# Mutating an antibody Fv against a Xenorhabdus DUF551 protein

The starting design is an antibody Fv modelled against the loops and strands of a DUF551 domain-containing protein from Xenorhabdus. All structures and binding effects described here are computed, not measured.

Target sequence: MDWIKCSDRLPDIYADILFVRNGCNDVHTGYLSDILDVFYSYSDDGLFDIECITHWMELPEPPTGE

Starting design: VH: QVQLVQSGAEVKKPGASVKVSCKAFGYDVTRYAMHWVRQAPGQGLEWVGWINPSNGQTNYAQKFQGRVTMTRDTSISTAYMELSRLRSDDTAVYYCARHRNADEPDAIWGQGTMVTVSS VL: DIQMTQSPSSVSASVGDRVTIACRASESVKYLLNWYQQRPGKAPQLLIYAASKLQSGVPSRFSGSGSGTDFTLTINSLQPEDFATYYCQQHYGKLSTFGGGTKLEIK

Structure prediction before any mutation:
């Protein structure tokens, strides 16, 4: 899986994803909301304007229980 | 020009179902959720739910869970809201809406569809 | 679902007055709050998004403030076209809720 630039393609709205902020190495889990052009971070319980987010990727599937 | 055009008014009896359509013009429907909002005569706005047209994912207000079904046909840029087991208190104008975002800085509402439920 | 309590339910005011409308959320919605204006027979129109950001084309006499649970819409120097009904809407999480509305009437 590779990071996708938001400038190339935004994630589907309300899909749970990984994303990173401009100038920050922290990886967030969250989603892109369509109502305010913001990313919501479950990690921080925080909101980030869309222009603050540079890259995203799909969440990996959880491991199977074997 | 971006706009949302809804199907015409409906008159239904209690117990029936209604399906309202919302056709989008001037933008790619797969990039944005379609929200549905209703308003009973003389009353406030009530959020019904949203559908993501790209994948069909939906989320409904608890009040409508089990009675509302939202679908779409992206080949004709159209979203649908179906409400079943209608009651007289479902009489309302039903709106579809798309929110603003960075690419489309305007919020867009359909013209509304009056649904009247009477015996 | 997050409950939105909007007050007052109606207000009577004169042209030139300053009016303040409040919304309170049952739990924090951060700044994910919109304000709408609705004129009779018309669809709602967005005034304020992200609690305090003015939508393009909306006069600067409108302003929004607040975050978390308590929010305010203020209209300075009311104009005749401002007599309408106003709604707040939260959209925190993947759900949304409107306030009950505030009807602004001419005195």
């Amino acid at each position: 899986m590779d990071w996708i630039k938001c400038s190339d393609r935004l994630p589907d709205i309300y899909a749970d994803i990984l994303f990173v902020r401009n100038g920050c190495n922290d990886v967030h889990t969250g989603y892109l909301s369509d109502i305010l052009d913001v990313f919501y971070s479950y990690s921080d319980d925080g909101l980030f304007d869309i222009e603050c987010i540079t890259h995203w990727m799909e969440l990996p599937e959880p491991p199977t229980g074997e | 020009q971006v706009q949302l055009v809804q199907s015409g008014a409906e008159v239904k009896k209690p117990g029936a179902s209604v399906k309202v359509s919302c056709k989008a013009f001037g933008y790619d429907v797969t990039r944005y959720a379609m929200h549905w909002v209703r308003q009973a005569p003389g009353q406030g706005l009530e959020w019904v739910g949203w559908i993501n047209p790209s994948n069909g994912q939906t989320n409904y207000a608890q009040k409508f869970q089990g009675r509302v079904t939202m679908t779409r046909d992206t080949s004709i840029s159209t979203a649908y809201m179906e409400l079943s087991r209608l009651r007289s208190d479902d009489t309302a104008v039903y709106y579809c809406a798309r929110h603003r975002n960075a690419d489309e800085p305007d919020a867009i509402w359909g013209q509304g569809t009056m649904v009247t439920v009477s015996s | 679902d997050i409950q939105m309590t909007q007050s007052p339910s109606s207000v009577s005011a004169s042209v030139g007055d300053r009016v303040t409308i409040a919304c309170r959320a049952s739990e924090s919605v951060k700044y994910l709050l919109n304000w709408y204006q609705q004129r009779p027979g018309k669809a709602p129109q967005l005034l304020i998004y992200a609690a305090s950001k003015l939508q393009s084309g909306v006069p600067s006499r409108f302003s929004g403030s607040g975050s978390g649970t308590d929010f305010t819409l203020t209209i300075n120097s009311l104009q005749p076209e401002d007599f309408a009904t106003y709604y707040c809407q939260q959209h925190y999480g993947k759900l949304s809720t409107f306030g009950g509305g505030t009807k602004l009437e001419i005195k």

Numbering runs sequentially along each chain rather than by an antibody scheme, and binder residues are marked VH or VL. Target Y14 lies against VH W50 and VL K94, and that lysine also forms a salt bridge with target D16. VH hydrogen bonds reach target I13, D34 and D37, all in loops. VL covers the hydrophobic target residues I35, L36 and L47 and hydrogen bonds to target Y31 and D45 on the strands. Each round mutates the incumbent, the best design so far, and is judged against it.

Round 1. In VH, R to V at position 31 and W to N at position 50 are together expected to hurt binding. VH R31 only grazes target L10 and I13, whereas VH W50 packs against target Y14. The mutant has no reliable pose, but a small polar asparagine may cover that ring poorly.

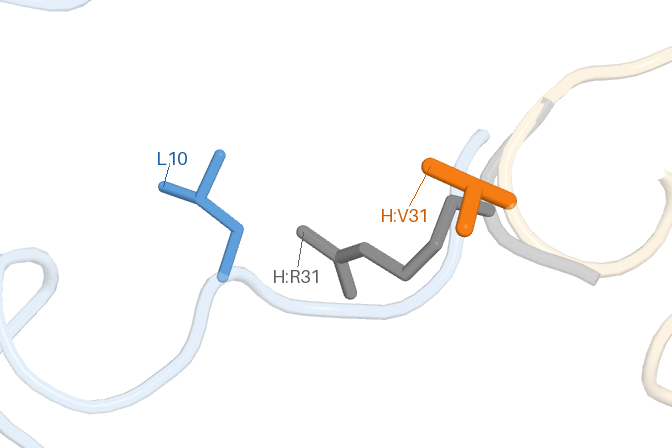
VH R to V at position 31 near target L10, with the old side chain gray, the new one orange and target residues blue. Each close-up shows one of several predicted models, with close polar atoms joined by dashes; a bond that most other predictions lack is treated as absent in the text.

Round 2. Pairing VH R to V at position 31 with VH H to L at position 35 gives a predicted loss. The histidine hydrogen bonds to target D34, which a leucine side chain cannot do. No convincing complex emerges, and the valine shared with round 1 could also be responsible.

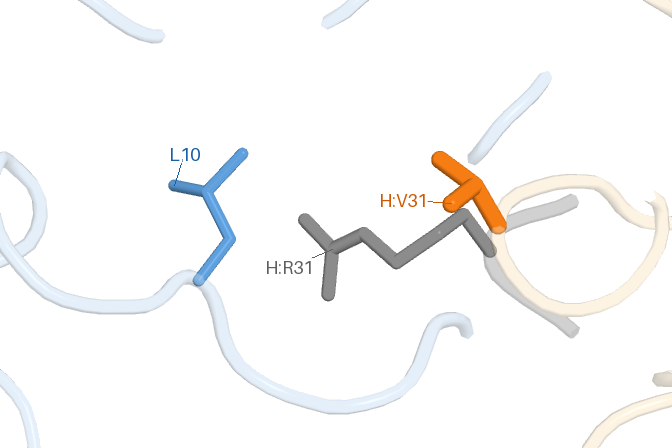
VH R to V at position 31 near target L10, with the variant laid onto the earlier design's pose.

Round 3. With A to N at position 102 and D to K at position 103, both in VH CDR3, the Fv is predicted to bind more tightly. The backbone hydrogen bond from VH position 102 to target D37 persists. VH K103 brushes target D37, as the aspartate did, and also target L10. Removing a negative charge near an acidic residue may be the benefit, although neither mutation is tested alone. Both enter the incumbent.

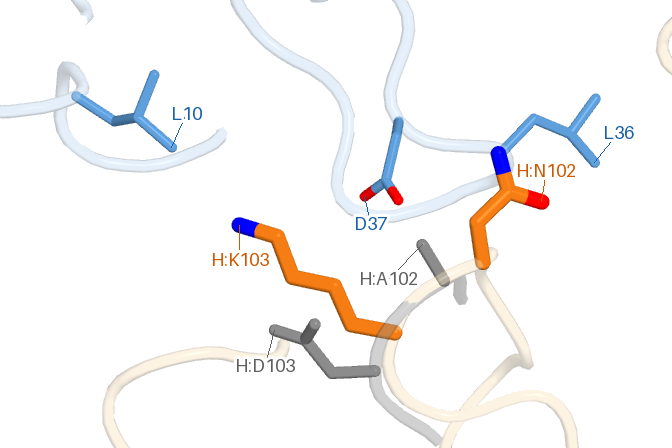
VH A to N at position 102 and D to K at position 103 near target L10, L36 and D37, with the old binder laid onto the new pose.

Round 4. The VH mutations Y to G at position 32 and N to D at position 101 are predicted to impair binding. VH Y32 lightly touches target I13 and D34, while VH N101 hydrogen bonds to the backbone of target D34 and rests against target L36 and D37. The mutant's placement is uncertain. Aspartate may be repelled by this acidic loop, and glycine may loosen VH CDR1.

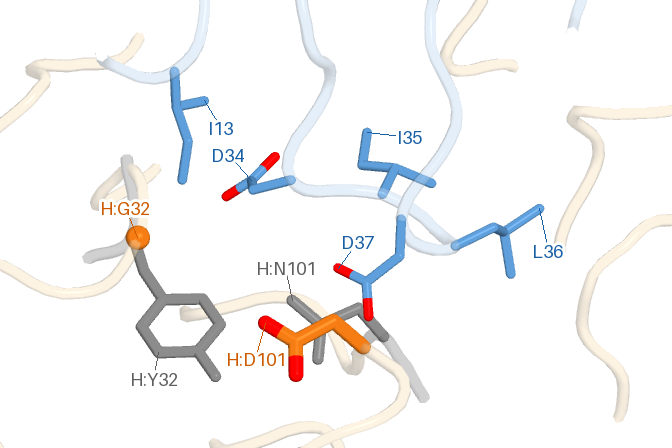
VH Y to G at position 32 and N to D at position 101, with target I13 and D34 through D37.

Round 5. A large predicted loss follows from VH R to N at position 31 with VH Q to N at position 57. Both original residues are peripheral, with VH R31 skimming target L10, I13 and D34, and VH Q57 skimming target I13 through A15. Such faint contacts do not explain the result, and the mutant offers no dependable pose.

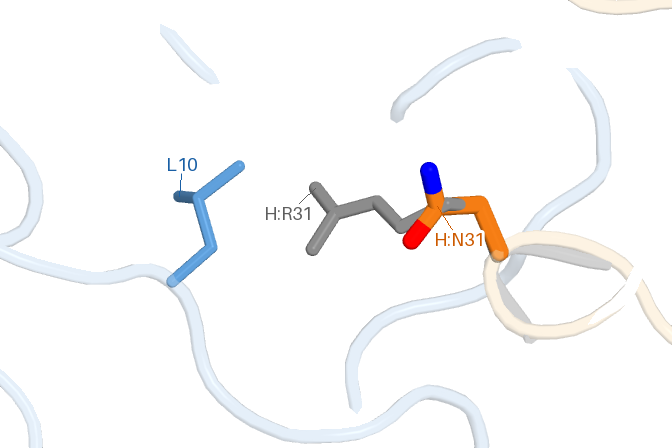
VH R to N at position 31 near target L10, with the variant laid onto the earlier design's pose.

Round 6. In VL, K to I at position 30 and Y to D at position 92 are predicted to destabilize the complex greatly. VL K30 forms a salt bridge with target D45, and VL Y92 hydrogen bonds to target Y40 and D45. The mutant cannot be placed with confidence, but removing a positive charge and adding a negative one here probably turns attraction into repulsion.

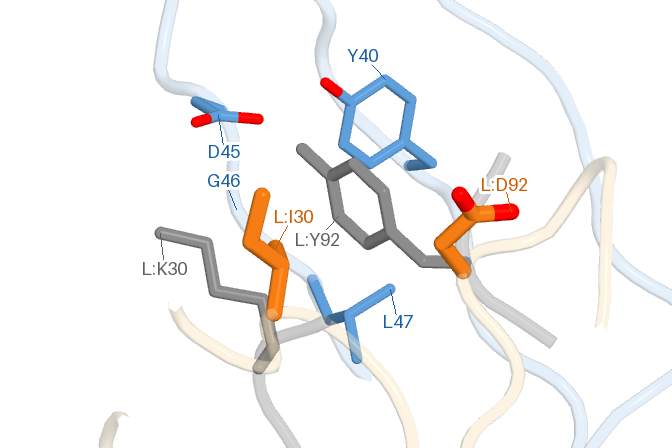
VL K to I at position 30 and Y to D at position 92, with target Y40, D45, G46 and L47.

Round 7. VL L to Q at position 32, combined with VL H to L at position 91, is expected to hurt badly. In the incumbent, VL L32 lies against target L36 and L47, and VL H91 against target I35. No trustworthy pose results. Polar glutamine may suit this hydrophobic patch poorly, and leucine may not fit where the flat histidine ring sits.

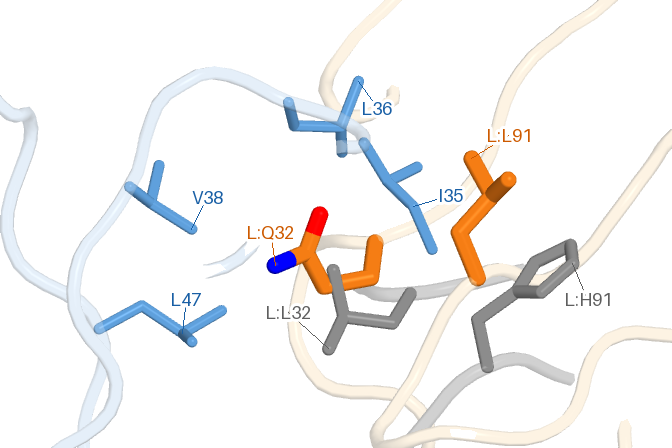
VL L to Q at position 32 and H to L at position 91, with target I35, L36, V38 and L47.

Round 8. An Fv carrying VH R to I at position 31 and VL L to I at position 32 is predicted to bind much more weakly. Its pose is unresolved. Isoleucine keeps the hydrophobicity of VL L32 but branches closer to the backbone, so shape may matter against target L36 and L47. However, the lightly contacting VH R31 is also replaced, as in three earlier losses.

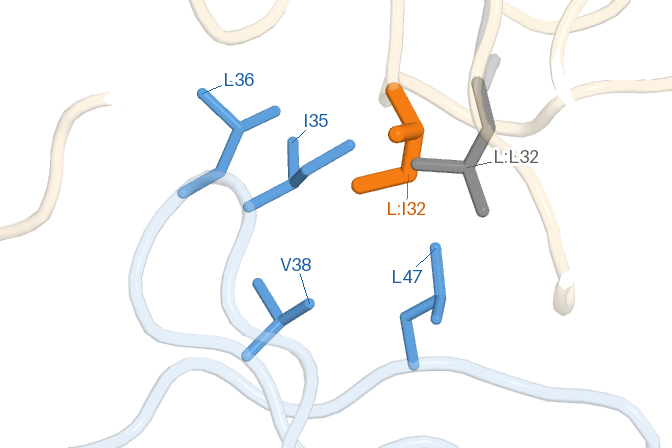
VL L to I at position 32, with target I35, L36, V38 and L47.

Round 9. In VH CDR3, N to G at position 101 and N to L at position 102 leave predicted binding about the same. Glycine gives up the hydrogen bond to target D34, while leucine keeps the backbone bond to target D37 and adds packing there. VL G93 also loses its bond to target Y31. The new packing may offset these losses, and the incumbent stays.

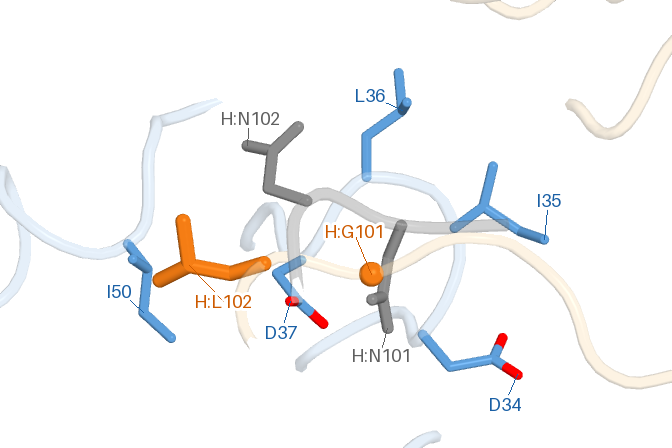
VH N to G at position 101 and N to L at position 102, with target D34 through D37 and I50.

Round 10. VH W to M at position 50 and VL Y to K at position 92 are predicted to improve binding. Methionine maintains the packing on target Y14, which VH Q57 now also contacts through packing and a hydrogen bond to its backbone. VL K92 still lies against target Y40 but trades the tyrosine's hydrogen bonds for a salt bridge with target D45, while VL K30 loses its own bridge. A better fit around target Y14 or the new charge pairing could account for the gain, and both mutations are kept.

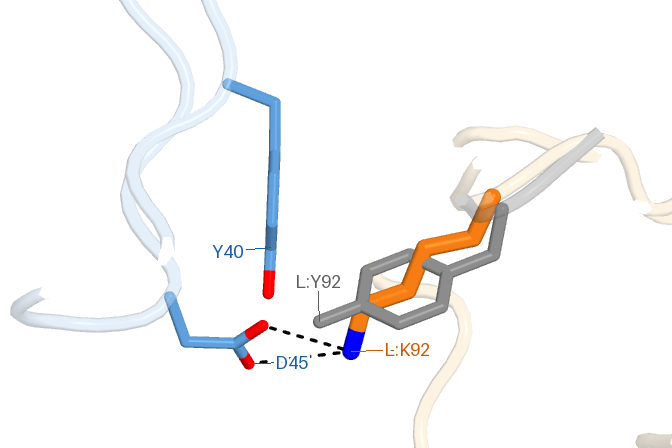
VL Y to K at position 92, with target Y40 and D45.

Round 11. Combining VH A to K at position 33 with VL G to N at position 93 is predicted to impair binding severely. Both original residues hydrogen bond through their backbones, VH A33 to target D34 and VL G93 to target Y31. Larger side chains may obstruct such close approaches, though there is no reliable mutant pose to confirm it.

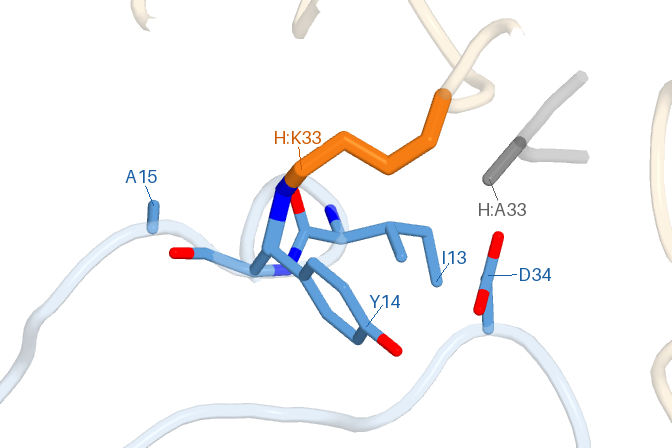
VH A to K at position 33, with target I13, Y14, A15 and D34.

Round 12. VH N to Y at position 52 and VL G to W at position 93 produce a large predicted loss. Tyrosine packs against target D12 and I13 but lacks the asparagine's hydrogen bond to the target I13 backbone. Tryptophan retains the backbone bond to target Y31 and adds contact with target Y40 and Y42. The extra packing apparently cannot repay the lost bond, or possible strain from replacing glycine in VL CDR3.

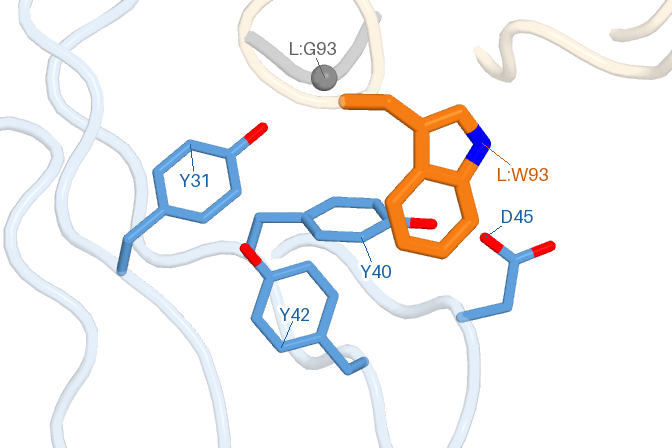
VL G to W at position 93, with target Y31, Y40, Y42 and D45.

Round 13. In VH, A to R at position 33 and H to P at position 35 are predicted to destabilize the complex sharply. VH A33 bonds to target D34, while VH H35 by now only grazes target I35. The mutant finds no convincing placement. Arginine may crowd the interface, and proline, lacking a backbone NH, may disturb the VH fold.

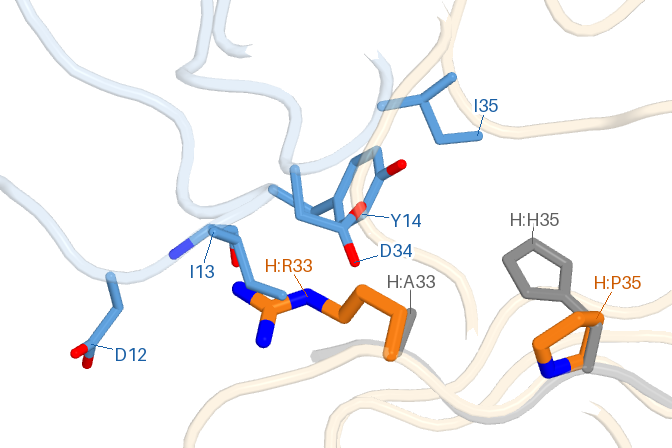
VH A to R at position 33 and H to P at position 35 near target Y14, D34 and I35, with the variant laid onto the earlier design's pose.

Round 14. With Y to V at position 31 and L to Y at position 32 in VL CDR1, the Fv is predicted to bind far more weakly. VL Y31 covers target L36 and L47, and VL L32 also meets target L47. The new contacts are uncertain, but shrinking one side chain and enlarging its neighbor plausibly spoils the fit to these leucines.

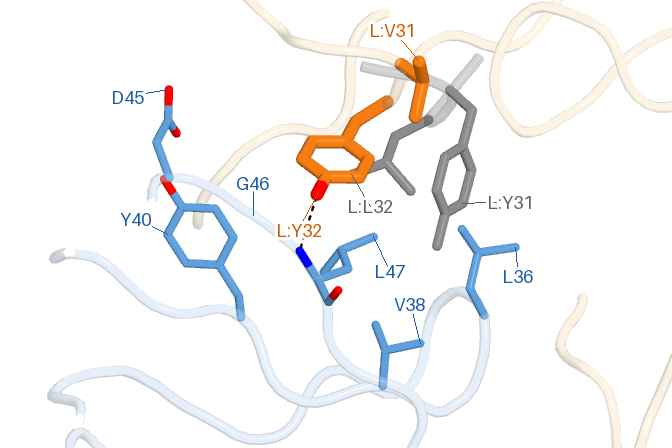
VL Y to V at position 31 and L to Y at position 32, with target residues including L36, V38 and L47.

Round 15. VH N to Y at position 52, this time with VL G to D at position 93, is expected to hurt greatly. Tyrosine again loses the bond to target I13 while adding contact with target D12, and aspartate keeps the backbone bond to target Y31. Elsewhere, VL K30 regains its bridge to target D45, but VH N101 loses its bond to target D34. The tyrosine is a suspect in rounds 12 and 15, yet both also remove the glycine.

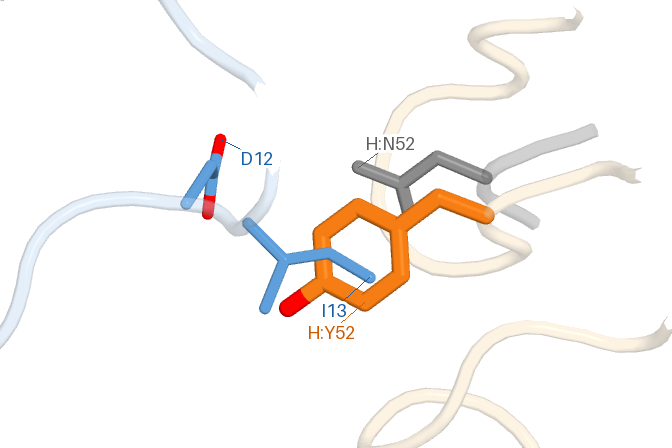
VH N to Y at position 52, with target D12 and I13.

Round 16. VH D to T at position 28 and VL S to H at position 96 bring a large predicted gain. Neither original residue contacts the target steadily, nor does the threonine in VH CDR1. The histidine in VL CDR3 just reaches target Y14 and I35, and VH Q57 stops packing against target Y14. These contacts do not explain so large an effect, though filling a gap or shedding negative charge against an acidic target might contribute. Both mutations join the incumbent.

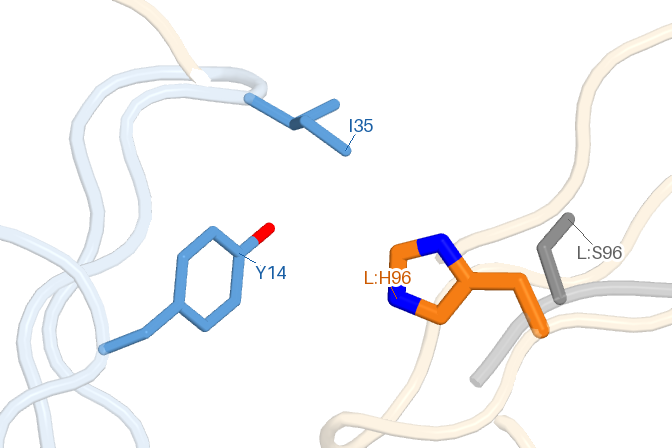
VL S to H at position 96, with target Y14 and I35.

Round 17. In VH, the reversion M to W at position 50 and the mutation N to K at position 101 are predicted to impair binding greatly. Tryptophan lies against target Y14 as methionine does, and lysine keeps the bond to the target D34 backbone while forming a salt bridge with target D37. New hydrogen bonds reach target D12 and L36, but VH Q57 loses its bond to target Y14, and VL Y31 and A50 no longer pack against target L36. That rearrangement may outweigh the added polar contacts, and the incumbent stays.

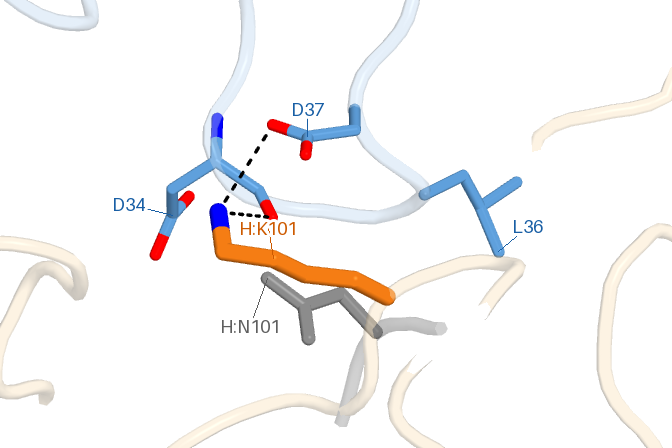
VH N to K at position 101, with target D34, L36 and D37.

The best design is the incumbent from round 16, carrying VH T28, M50, N102 and K103 with VL K92 and H96. It is predicted to bind far more tightly than the starting design, and its interface is modelled with confidence.

Final design: VH: QVQLVQSGAEVKKPGASVKVSCKAFGYTVTRYAMHWVRQAPGQGLEWVGMINPSNGQTNYAQKFQGRVTMTRDTSISTAYMELSRLRSDDTAVYYCARHRNNKEPDAIWGQGTMVTVSS VL: DIQMTQSPSSVSASVGDRVTIACRASESVKYLLNWYQQRPGKAPQLLIYAASKLQSGVPSRFSGSGSGTDFTLTINSLQPEDFATYYCQQHKGKLHTFGGGTKLEIK

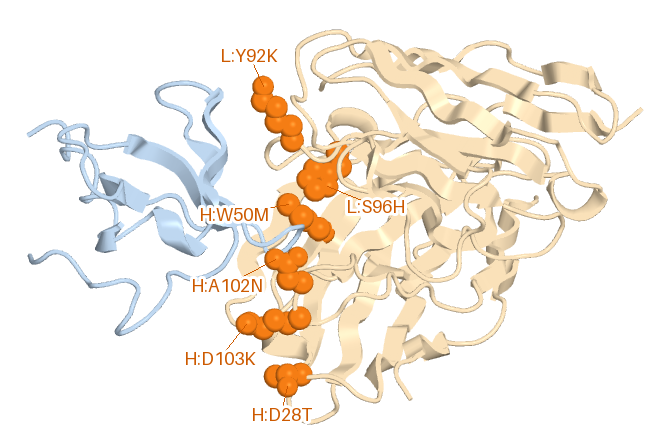
The whole final complex, with the target pale blue, the binder pale orange and side chains that differ from the start as orange spheres.

The predictions favor a binder that serves three parts of this target, although paired mutations make each preference an inference. Around target I13, Y14 and D16, they favor hydrophobic packing from VH M50, hydrogen bonds from the amides of VH N52 and Q57, and a salt bridge from VL K94, with VL H96 nearby. At target D34 and D37, they favor a small VH A33 that bonds through its backbone, a neutral residue at VH position 101, and the pair VH N102 and K103. Across target I35, L36 and L47, they favor close packing by VH H99 and VL Y31, L32, Y49, A50 and H91, flanked by VL K30 and K92 at target D45 and VL G93 at target Y31.

All three predicted gains make the Fv more positive, but lysine or arginine at VH position 33 and lysine at VH position 101 accompany large losses, so placement appears to matter. The predictions argue against adding acidic side chains beside the target's aspartates, enlarging VH A33 or VL G93, reshaping VL L32, or exchanging the hydrogen bond of VH N52 for bulk. They also favor keeping VH R31, since every pair that replaces it fares worse despite its faint contacts.